The site on the UPF0311 protein SAMN05216303_105319, from Pseudomonadota, posed a mixed chemical problem. Its strands and loops set hydrophobic side chains among charged ones, so a binder had to cover nonpolar surface while giving the nearby polar groups, backbone included, suitable partners. The binder here was a nanobody of 116 residues, numbered sequentially along its chain. All structures and effects on binding came from a model's predictions, and none was measured.

Target sequence: MIELNDDQQPHWLPDMPPQFEFAFHMRVVTGPISRLQQINGGGSDMLMMTIDGGDVRGPRVSGKLMPGGTEWPLVYPDGVSRIDARYSFVCDDGTVIGVRNSGFRRGPPEVMVRLLSRREVVDARDYYFRTWSMFDAPAGPHQWLGQTVFVGIGERHPDLLHLRYYAML

Starting nanobody: EVQLVESGGGLVQAGGSLRLFCAASGFTVSNYLMAWLRQAPGKRREWVALILEDGTPMYADSVKDRFTISRDNAKNTVSLQMNSLKPEDTAIYFCARLRVSRTNLWGQGTQVTVSS

Modelled complex:
């Protein structure tokens, strides 16, 4: 059996929060919400929406979202949405980057009703919309996207999502 | 062996039109995301038009409503109709096969020069 003791301590690991650097901002145009059949014994709802376009802007990357992507949120009985999205974007130089986006949306029920109505801008400080993404990039100037941990902060507007991404240093 | 060969470039007056052609060999153009890119002197290469496998086109904002990408599956070619040309459109134009997460396949390019 494996035994550990208190003198088995890390050499370096910092005793402070990780640092993050702004990487890029995405604007994501999504289609209407489709409700799919309830899953997990009827306790959760699977939703779907298309990802129809948008853009990526940052100091090291710029491009446009391609159509044909989708998001499949899973809504738990307590109202928490688990984000699961798959799409792509084309950089200005013609490189096509794959995107897999995961995360959570949650908040007080009255805030979430207003958010999902898509009728007004809801203050993003009133809800939790946080993501992490994996990117698939070829060798070359965009390779760093596939070799970096990114977290995102989201803001839902009636007609699109804003996602601001930060690279963990 | 796979190849892309561009043609149809030349000198044209501002406000004029030009049509570029891209002949593909070694693969079927309708199975891939195909694109036209351009590189002006001193600038980075940038895409201007894409055509998806299902035939859906996309355009860069700078050329939208002036350029039209199309595909001829019988001839295995991709073309770019360029209307209302501006001096800013002067560049070497490249045909490309794009792939998600892969390096692109390029042609040699064809020069387009738009005079005032």
């Amino acid at each position: 059996m494996i035994e550990l003791n208190d003198d088995q301590q890390p050499h370096w690991l910092p005793d402070m929060p990780p640092q993050f650097e702004f990487a890029f901002h995405m604007r994501v145009v999504t289609g209407p919400i489709s409700r799919l059949q309830q899953i997990n014994g009827g306790g959760s709802d699977m939703l779907m929406m298309t990802i129809d376009g948008g853009d990526v802007r940052g100091p090291r990357v710029s491009g446009k979202l391609m159509p044909g992507g989708t998001e499949w949120p899973l809504v738990y009985p307590d109202g928490v949405s688990r984000i699961d999205a798959r799409y792509s974007f084309v950089c200005d130089d013609g490189t096509v980057i794959g995107v897999r986006n995961s995360g959570f949306r949650r908040g007080p029920p009255e805030v979430m009703v207003r958010l999902l109505s898509r009728r007004e801008v809801v203050d993003a400080r009133d809800y939790y919309f946080r993501t992490w993404s994996m990117f698939d990039a070829p060798a070359g100037p965009h390779q760093w996207l596939g070799q970096t941990v990114f977290v995102g902060i989201g803001e839902r507007h009636p007609d699109l999502l804003h996602l601001r991404y930060y690279a963990m240093l | 062996e796979v190849q892309l060969v561009e043609s149809g470039g030349g000198l044209v007056q501002a406000g004029g039109s030009l049509r570029l052609f891209c002949a593909a060999s070694g693969f079927t153009v309708s199975n891939y995301l195909m694109a036209w890119l351009r590189q002006a002197p001193g600038k980075r290469r940038e895409w201007v038009a894409l055509i998806l496998e299902d035939g859906t086109p996309m355009y860069a904002d700078s050329v939208k409503d002036r350029f039209t990408i199309s595909r001829d599956n019988a001839k295995n070619t991709v073309s770019l109709q360029m209307n209302s040309l501006k001096p800013e459109d002067t560049a070497i134009y490249f045909c490309a096969r794009l792939r998600v997460s892969r390096t692109n396949l390029w042609g040699q390019g064809t020069q387009v020069t738009v005079s005032s």

In the starting model, the nanobody's Leu33, Leu52 and Met58 gathered around target Met66. Framework Trp47 lay against target Lys64, Val90 and Asp92, while the nanobody's Asp61 formed a salt bridge with that lysine. CDR3 met the target strand around Val96. Each candidate was made from, and compared with, the best design so far, called the template.

The first candidate, Arg102→Phe, was a far poorer predicted binder. The arginine in CDR3 had only grazed target Pro138, yet with phenylalanine the nanobody could not be placed reliably. So faint a contact did not explain the loss.

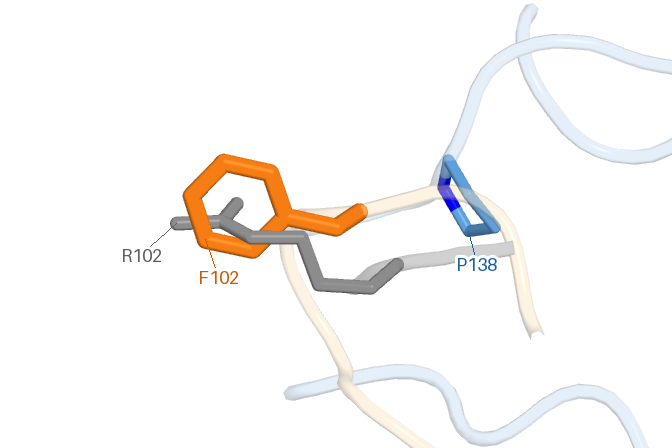
Arg102→Phe near target Pro138, with the old side chain gray, the new one orange and target residues blue. Each close-up shows one of several predicted models, with close polar atoms joined by dashes; only those that persist from model to model count as bonds in the text.

With Leu33→Met, Leu50→Gln and Tyr59→Trp, predicted affinity decreased sharply. Leu33 in CDR1 had rested on target Met66, while Leu50 and Tyr59 in CDR2 had brushed target Val90 and Lys64, respectively. No dependable complex emerged. A polar amide may have suited the valine's surroundings poorly, but the edits could not be separated.

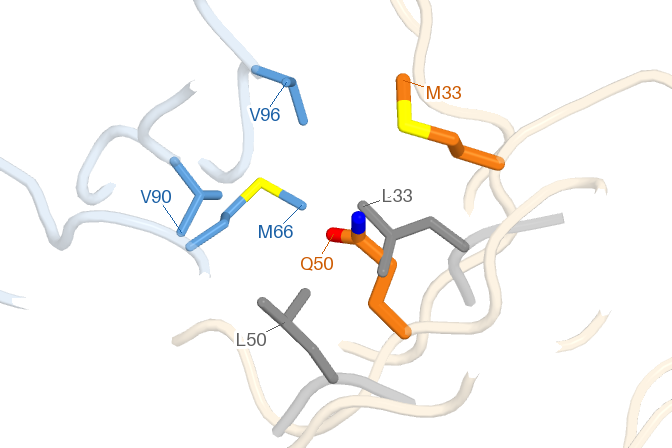
Leu33→Met and Leu50→Gln with target Met66, Val90 and Val96.

Leu33→Arg, Leu50→Gln and Asn104→Arg together came out far behind in the prediction. The binding mode became uncertain. These edits put a charge beside hydrophobic target Met66 and replaced the asparagine that had hydrogen-bonded to the backbone of target Gly94, and either change could have been costly.

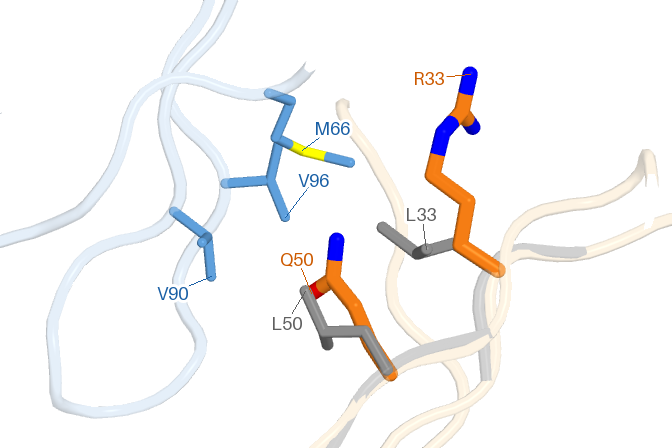
Leu33→Arg and Leu50→Gln, overlaid on the template's pose, with target Met66, Val90 and Val96.

The combination of Leu50→Ile, Arg99→Lys and Ser101→Gln was predicted to be deleterious. Ile50 made firmer contact with target Val90, and Lys99 skimmed target Val96 as the arginine had. Ser101 had shared a backbone hydrogen bond with target Val96 and bonded to the backbone of target Asp136. Gln101 lay against target Asp136 and Ala137 but made neither bond, suggesting that added surface contact could not replace them.

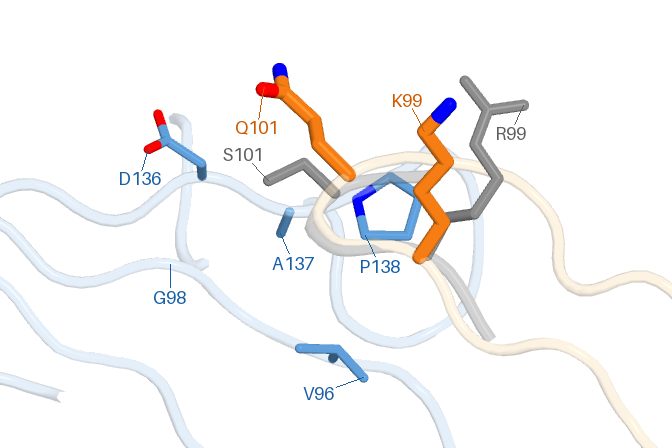
Ser101→Gln and Arg99→Lys with target Val96, Asp136 and Ala137.

Predicted affinity fell steeply with Leu98→Ile, Val100→Ile and Ser101→Arg. All three original CDR3 residues had engaged target Val96, the first two through nonpolar contact and the serine through its backbone. The model found no trustworthy arrangement, perhaps because altered branching and extra bulk disturbed a close fit.

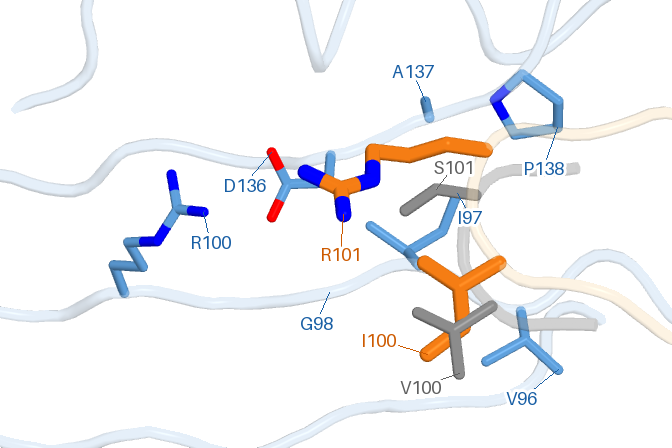
Ser101→Arg and Val100→Ile with target Val96, Ile97 and Asp136.

Arg99→Phe, Ser101→Tyr and Arg102→Trp gave a much poorer predicted binder. Its position on the target was unresolved. Aromatic rings had replaced two lightly contacting arginines and the small, hydrogen-bonded serine, plausibly crowding the loop as well as removing charge.

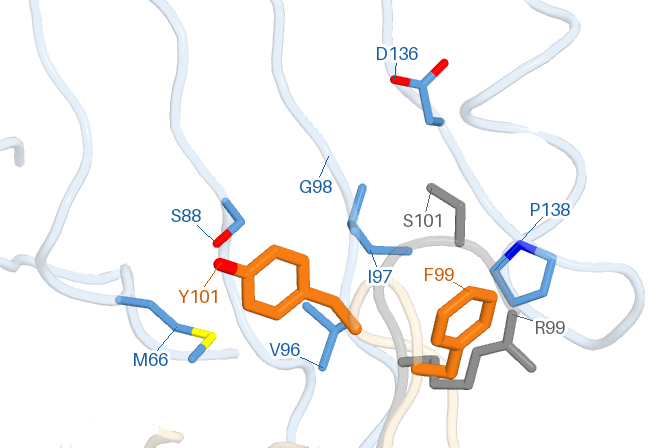
Ser101→Tyr and Arg99→Phe, overlaid on the template's pose, with target Val96, Asp136 and Pro138.

The candidate carrying Val100→Thr, Ser101→Gly and Thr103→His was predicted to be about neutral, so the template stayed. Threonine, close to valine in shape, preserved the contact with target Val96. Gly101 kept the backbone bond to that residue but gave up the contacts with target Asp136. His103 settled against target Pro138 and Ala139, which Thr103 had only brushed, while the nanobody's Met58 lost target Met66. Gains and losses may have cancelled.

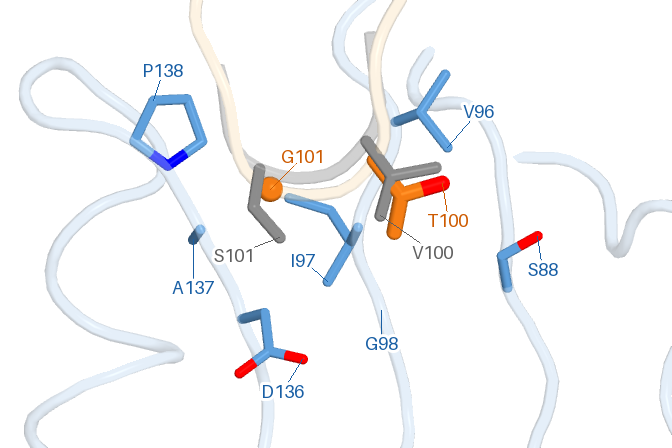
Ser101→Gly and Val100→Thr with target Val96, Asp136 and Pro138.

On its own, Leu98→Lys was predicted to be strongly deleterious. The leucine had covered target Val96, and without it no credible complex formed. A lysine there would probably have had to shed water with no countercharge to compensate.

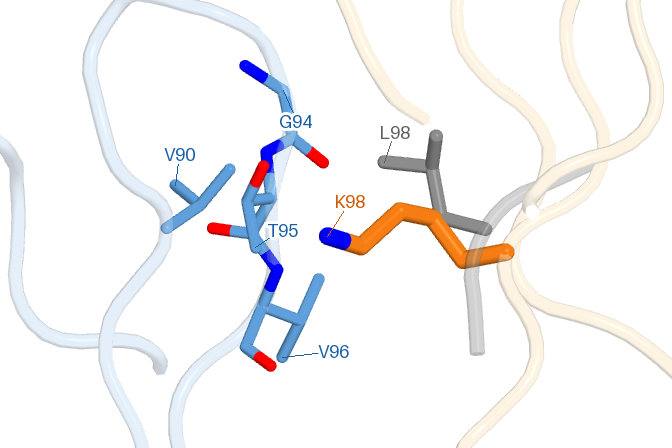
Leu98→Lys, overlaid on the template's pose, with target Val90, Gly94, Thr95 and Val96.

Leu98→Phe came out far behind in the prediction. Although phenylalanine was also hydrophobic, the nanobody again lacked a reliable placement. The space beside target Val96 apparently selected for shape too, suiting leucine better than a broad, rigid ring.

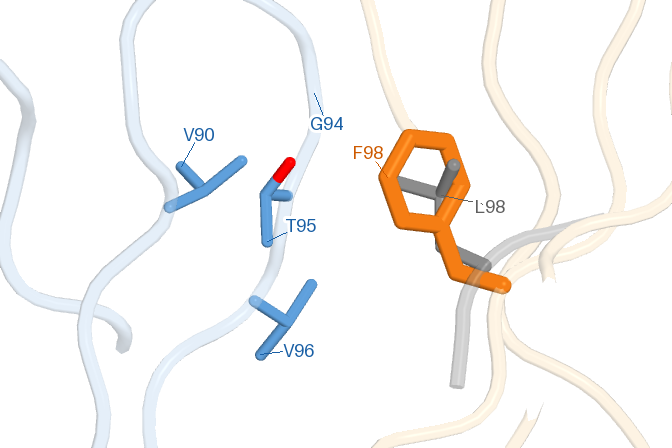
Leu98→Phe, overlaid on the template's pose, with target Val90, Gly94, Thr95 and Val96.

With Leu33→Phe, Leu52→Ile and Val100→Trp, predicted affinity dropped greatly. Leu33 and Leu52 had shared target Met66, Leu52 had also reached target Pro67, and Val100 had met target Val96. The new docking was uncertain, possibly because both hydrophobic patches had been reshaped at once.

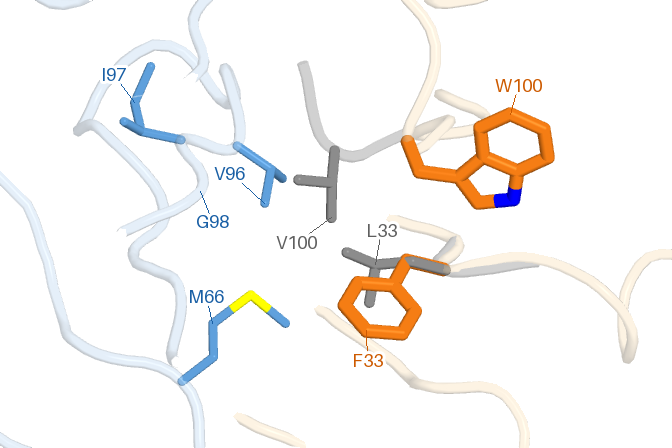
Val100→Trp and Leu33→Phe, overlaid on the template's pose, with target Met66 and Val96.

Ser101→Gly alone was a better predicted binder and became the template. Glycine retained the backbone hydrogen bond with target Val96 while losing the serine's contacts with target Asp136, which were evidently dispensable. Having no side chain may have let the loop approach the strand with less strain, consistent with the poor showing of candidates with larger residues here. The gain also suggested that the accompanying Val100→Thr and Thr103→His had together offset it earlier.

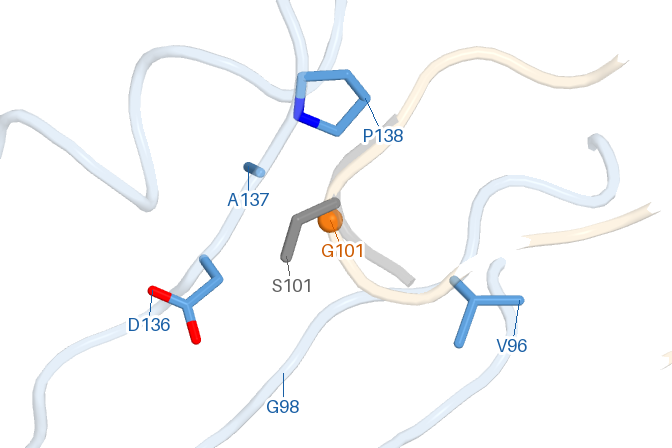
Ser101→Gly with target Val96, Gly98 and Asp136.

On this template, Gly101→Leu, Arg102→Lys and Asn104→Ile were together predicted to be highly deleterious. No convincing complex remained. Leucine brought bulk to the backbone contact with target Val96, and isoleucine lacked an amide to bond with target Gly94, though neither could be blamed individually.

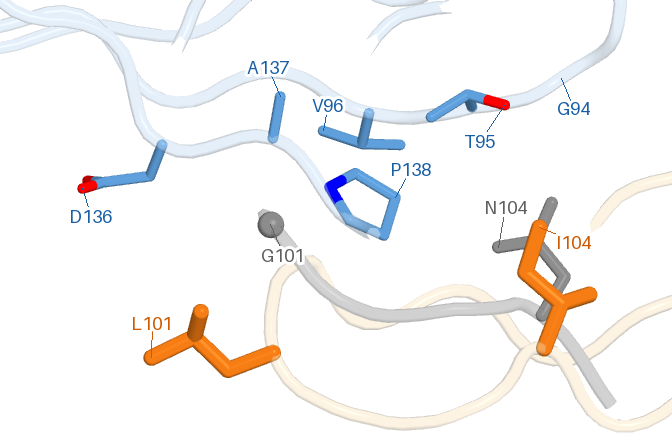
Gly101→Leu and Asn104→Ile, overlaid on the template's pose, with target Gly94, Val96 and Asp136.

Leu98→Phe, now tried with Gly101 present, gave a far poorer predicted binder. The placement was again unreliable, so any freedom the glycine gave the loop seemed insufficient to accommodate a ring against target Val96.

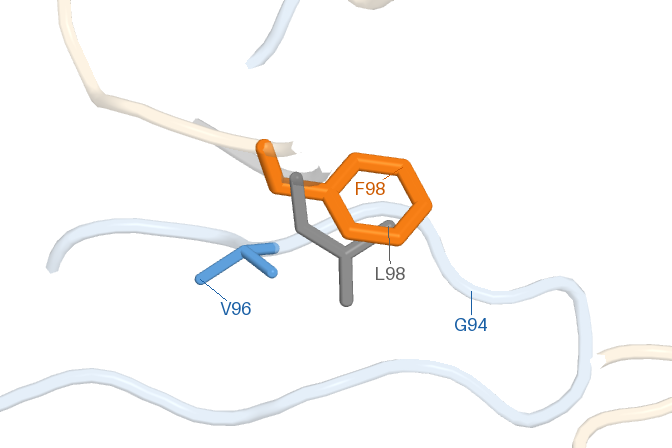
Leu98→Phe, overlaid on the template's pose, with target Gly94 and Val96.

Arg102→Pro decreased predicted affinity severely. The binding mode was again in doubt, although the arginine had scarcely reached target Pro138. Since phenylalanine had fared similarly, the arginine may have supported the loop's conformation or supplied useful charge, but the contacts did not settle this.

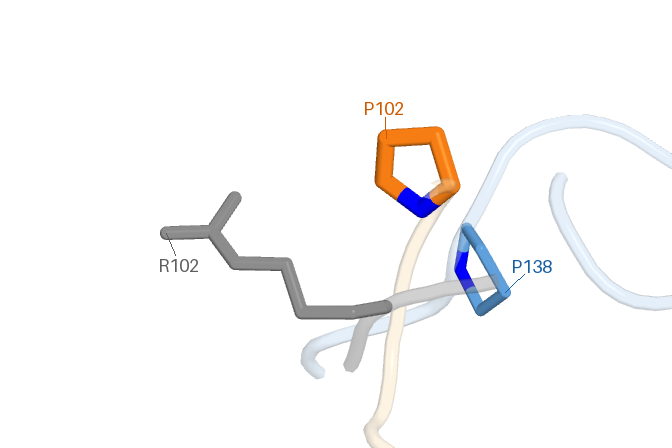
Arg102→Pro, overlaid on the template's pose, with target Pro138.

Leu50→Val, Leu98→Phe and Arg99→Met came out far behind in the prediction. In this template Leu50 sat against target Val90, with Leu98 on target Val96 and Arg99 at its fringe. The candidate could not be positioned with confidence. Because Leu98→Phe had done as much alone, little could be learned about the other edits.

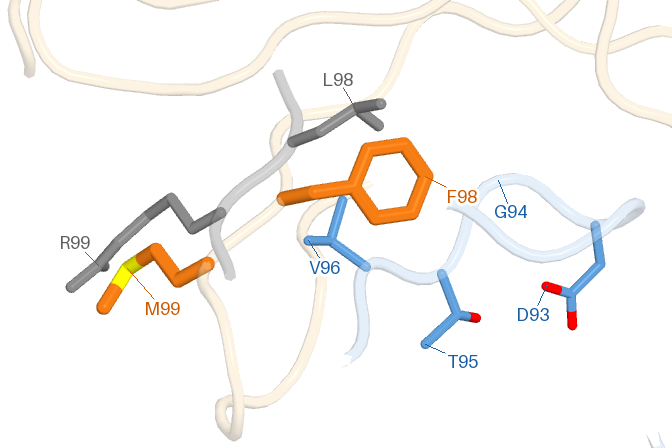
Leu98→Phe and Arg99→Met with target Asp93, Gly94, Thr95 and Val96.

Predicted affinity increased with Tyr32→Lys, Leu33→Ile and Pro57→Leu, and all three were carried forward. Ile33 met target Met66 as leucine had, while positions 32 and 57 made no consistent target contact before or after. The nanobody's Tyr59 even lost a backbone hydrogen bond to target Lys64. Subtle changes in CDR1 or CDR2 shape may have helped, but the contacts did not account for the gain.

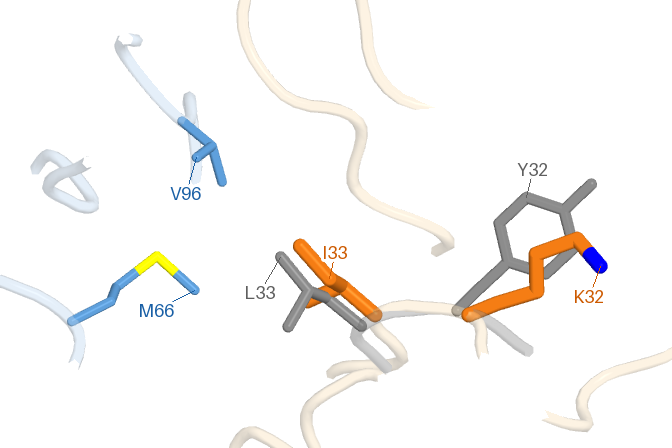
Leu33→Ile and Tyr32→Lys with target Met66 and Val96.

Lys32→Gln, Ile33→Phe and Thr103→Pro produced a poorer predicted binder. Gln32 stayed clear of the target, Phe33 reached target Val96 as well as Met66, and Pro103 leaned on target Pro138. Elsewhere, the nanobody's Trp47 lost its hydrogen bond to the backbone of target Cys91, Leu50 left target Val90, and Met58 left target Met66. The new contacts may have come at the price of shifting the nanobody away from established ones.

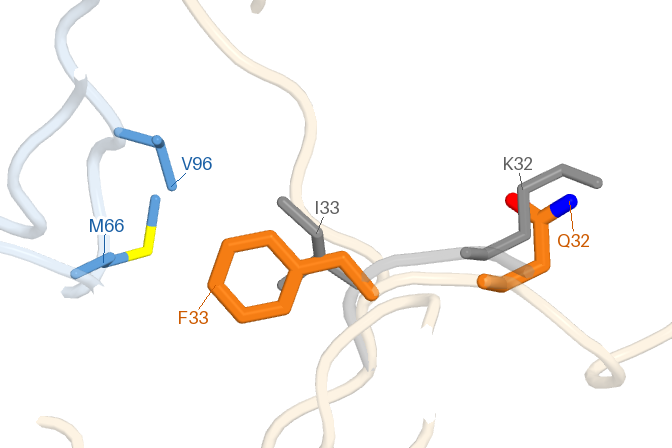
Ile33→Phe and Lys32→Gln with target Met66 and Val96.

Val100→Ala was predicted to be strongly deleterious. Alanine still touched target Val96, but with two fewer methyl groups it presumably filled the space less well. That fitted the earlier tolerance of threonine, which had preserved valine's branched shape.

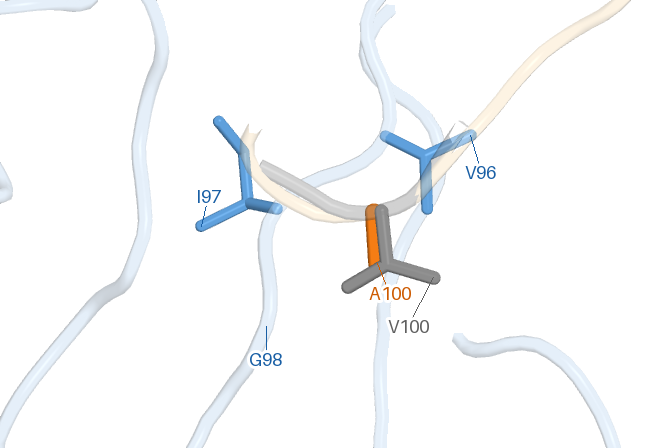
Val100→Ala with target Val96, Ile97 and Gly98.

The best design overall carried Tyr32→Lys, Leu33→Ile, Pro57→Leu and Ser101→Gly. It was a far better predicted binder than the start, with a confidently modelled interface.

Final nanobody: EVQLVESGGGLVQAGGSLRLFCAASGFTVSNKIMAWLRQAPGKRREWVALILEDGTLMYADSVKDRFTISRDNAKNTVSLQMNSLKPEDTAIYFCARLRVGRTNLWGQGTQVTVSS

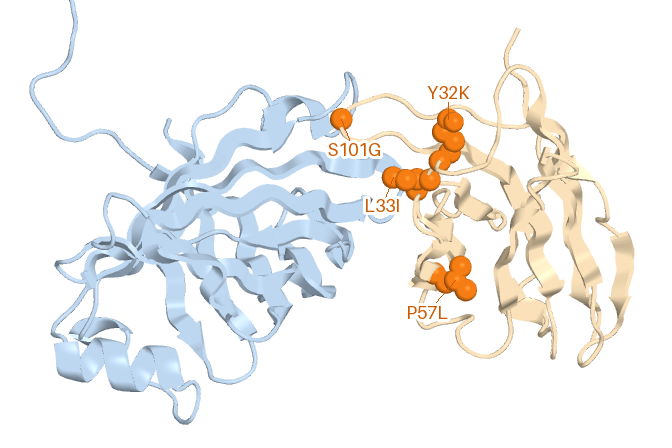
The final complex, with the target pale blue, the nanobody pale orange and side chains that differ from the start as orange spheres.

For this target, the predictions favored well-fitted aliphatic side chains over its hydrophobic patches. The nanobody's Leu98 and Val100 covered target Val96, Ile33, Leu52 and Met58 surrounded target Met66, and Leu50 met target Val90. Polar contacts complemented these: Gly101 bonded backbone to backbone with target Val96, and Asn104 bonded to target Gly94. The framework's Trp47, bonded to the backbone of target Cys91 and Asp92, and Asp61, paired with target Lys64, were never varied.

The predictions also favored keeping Arg102 despite its slight contact. They argued against a charge or a ring at nanobody position 98 and against shrinking position 100. Less certainly, because those edits came in groups, they disfavored bulky residues at positions 33 and 101.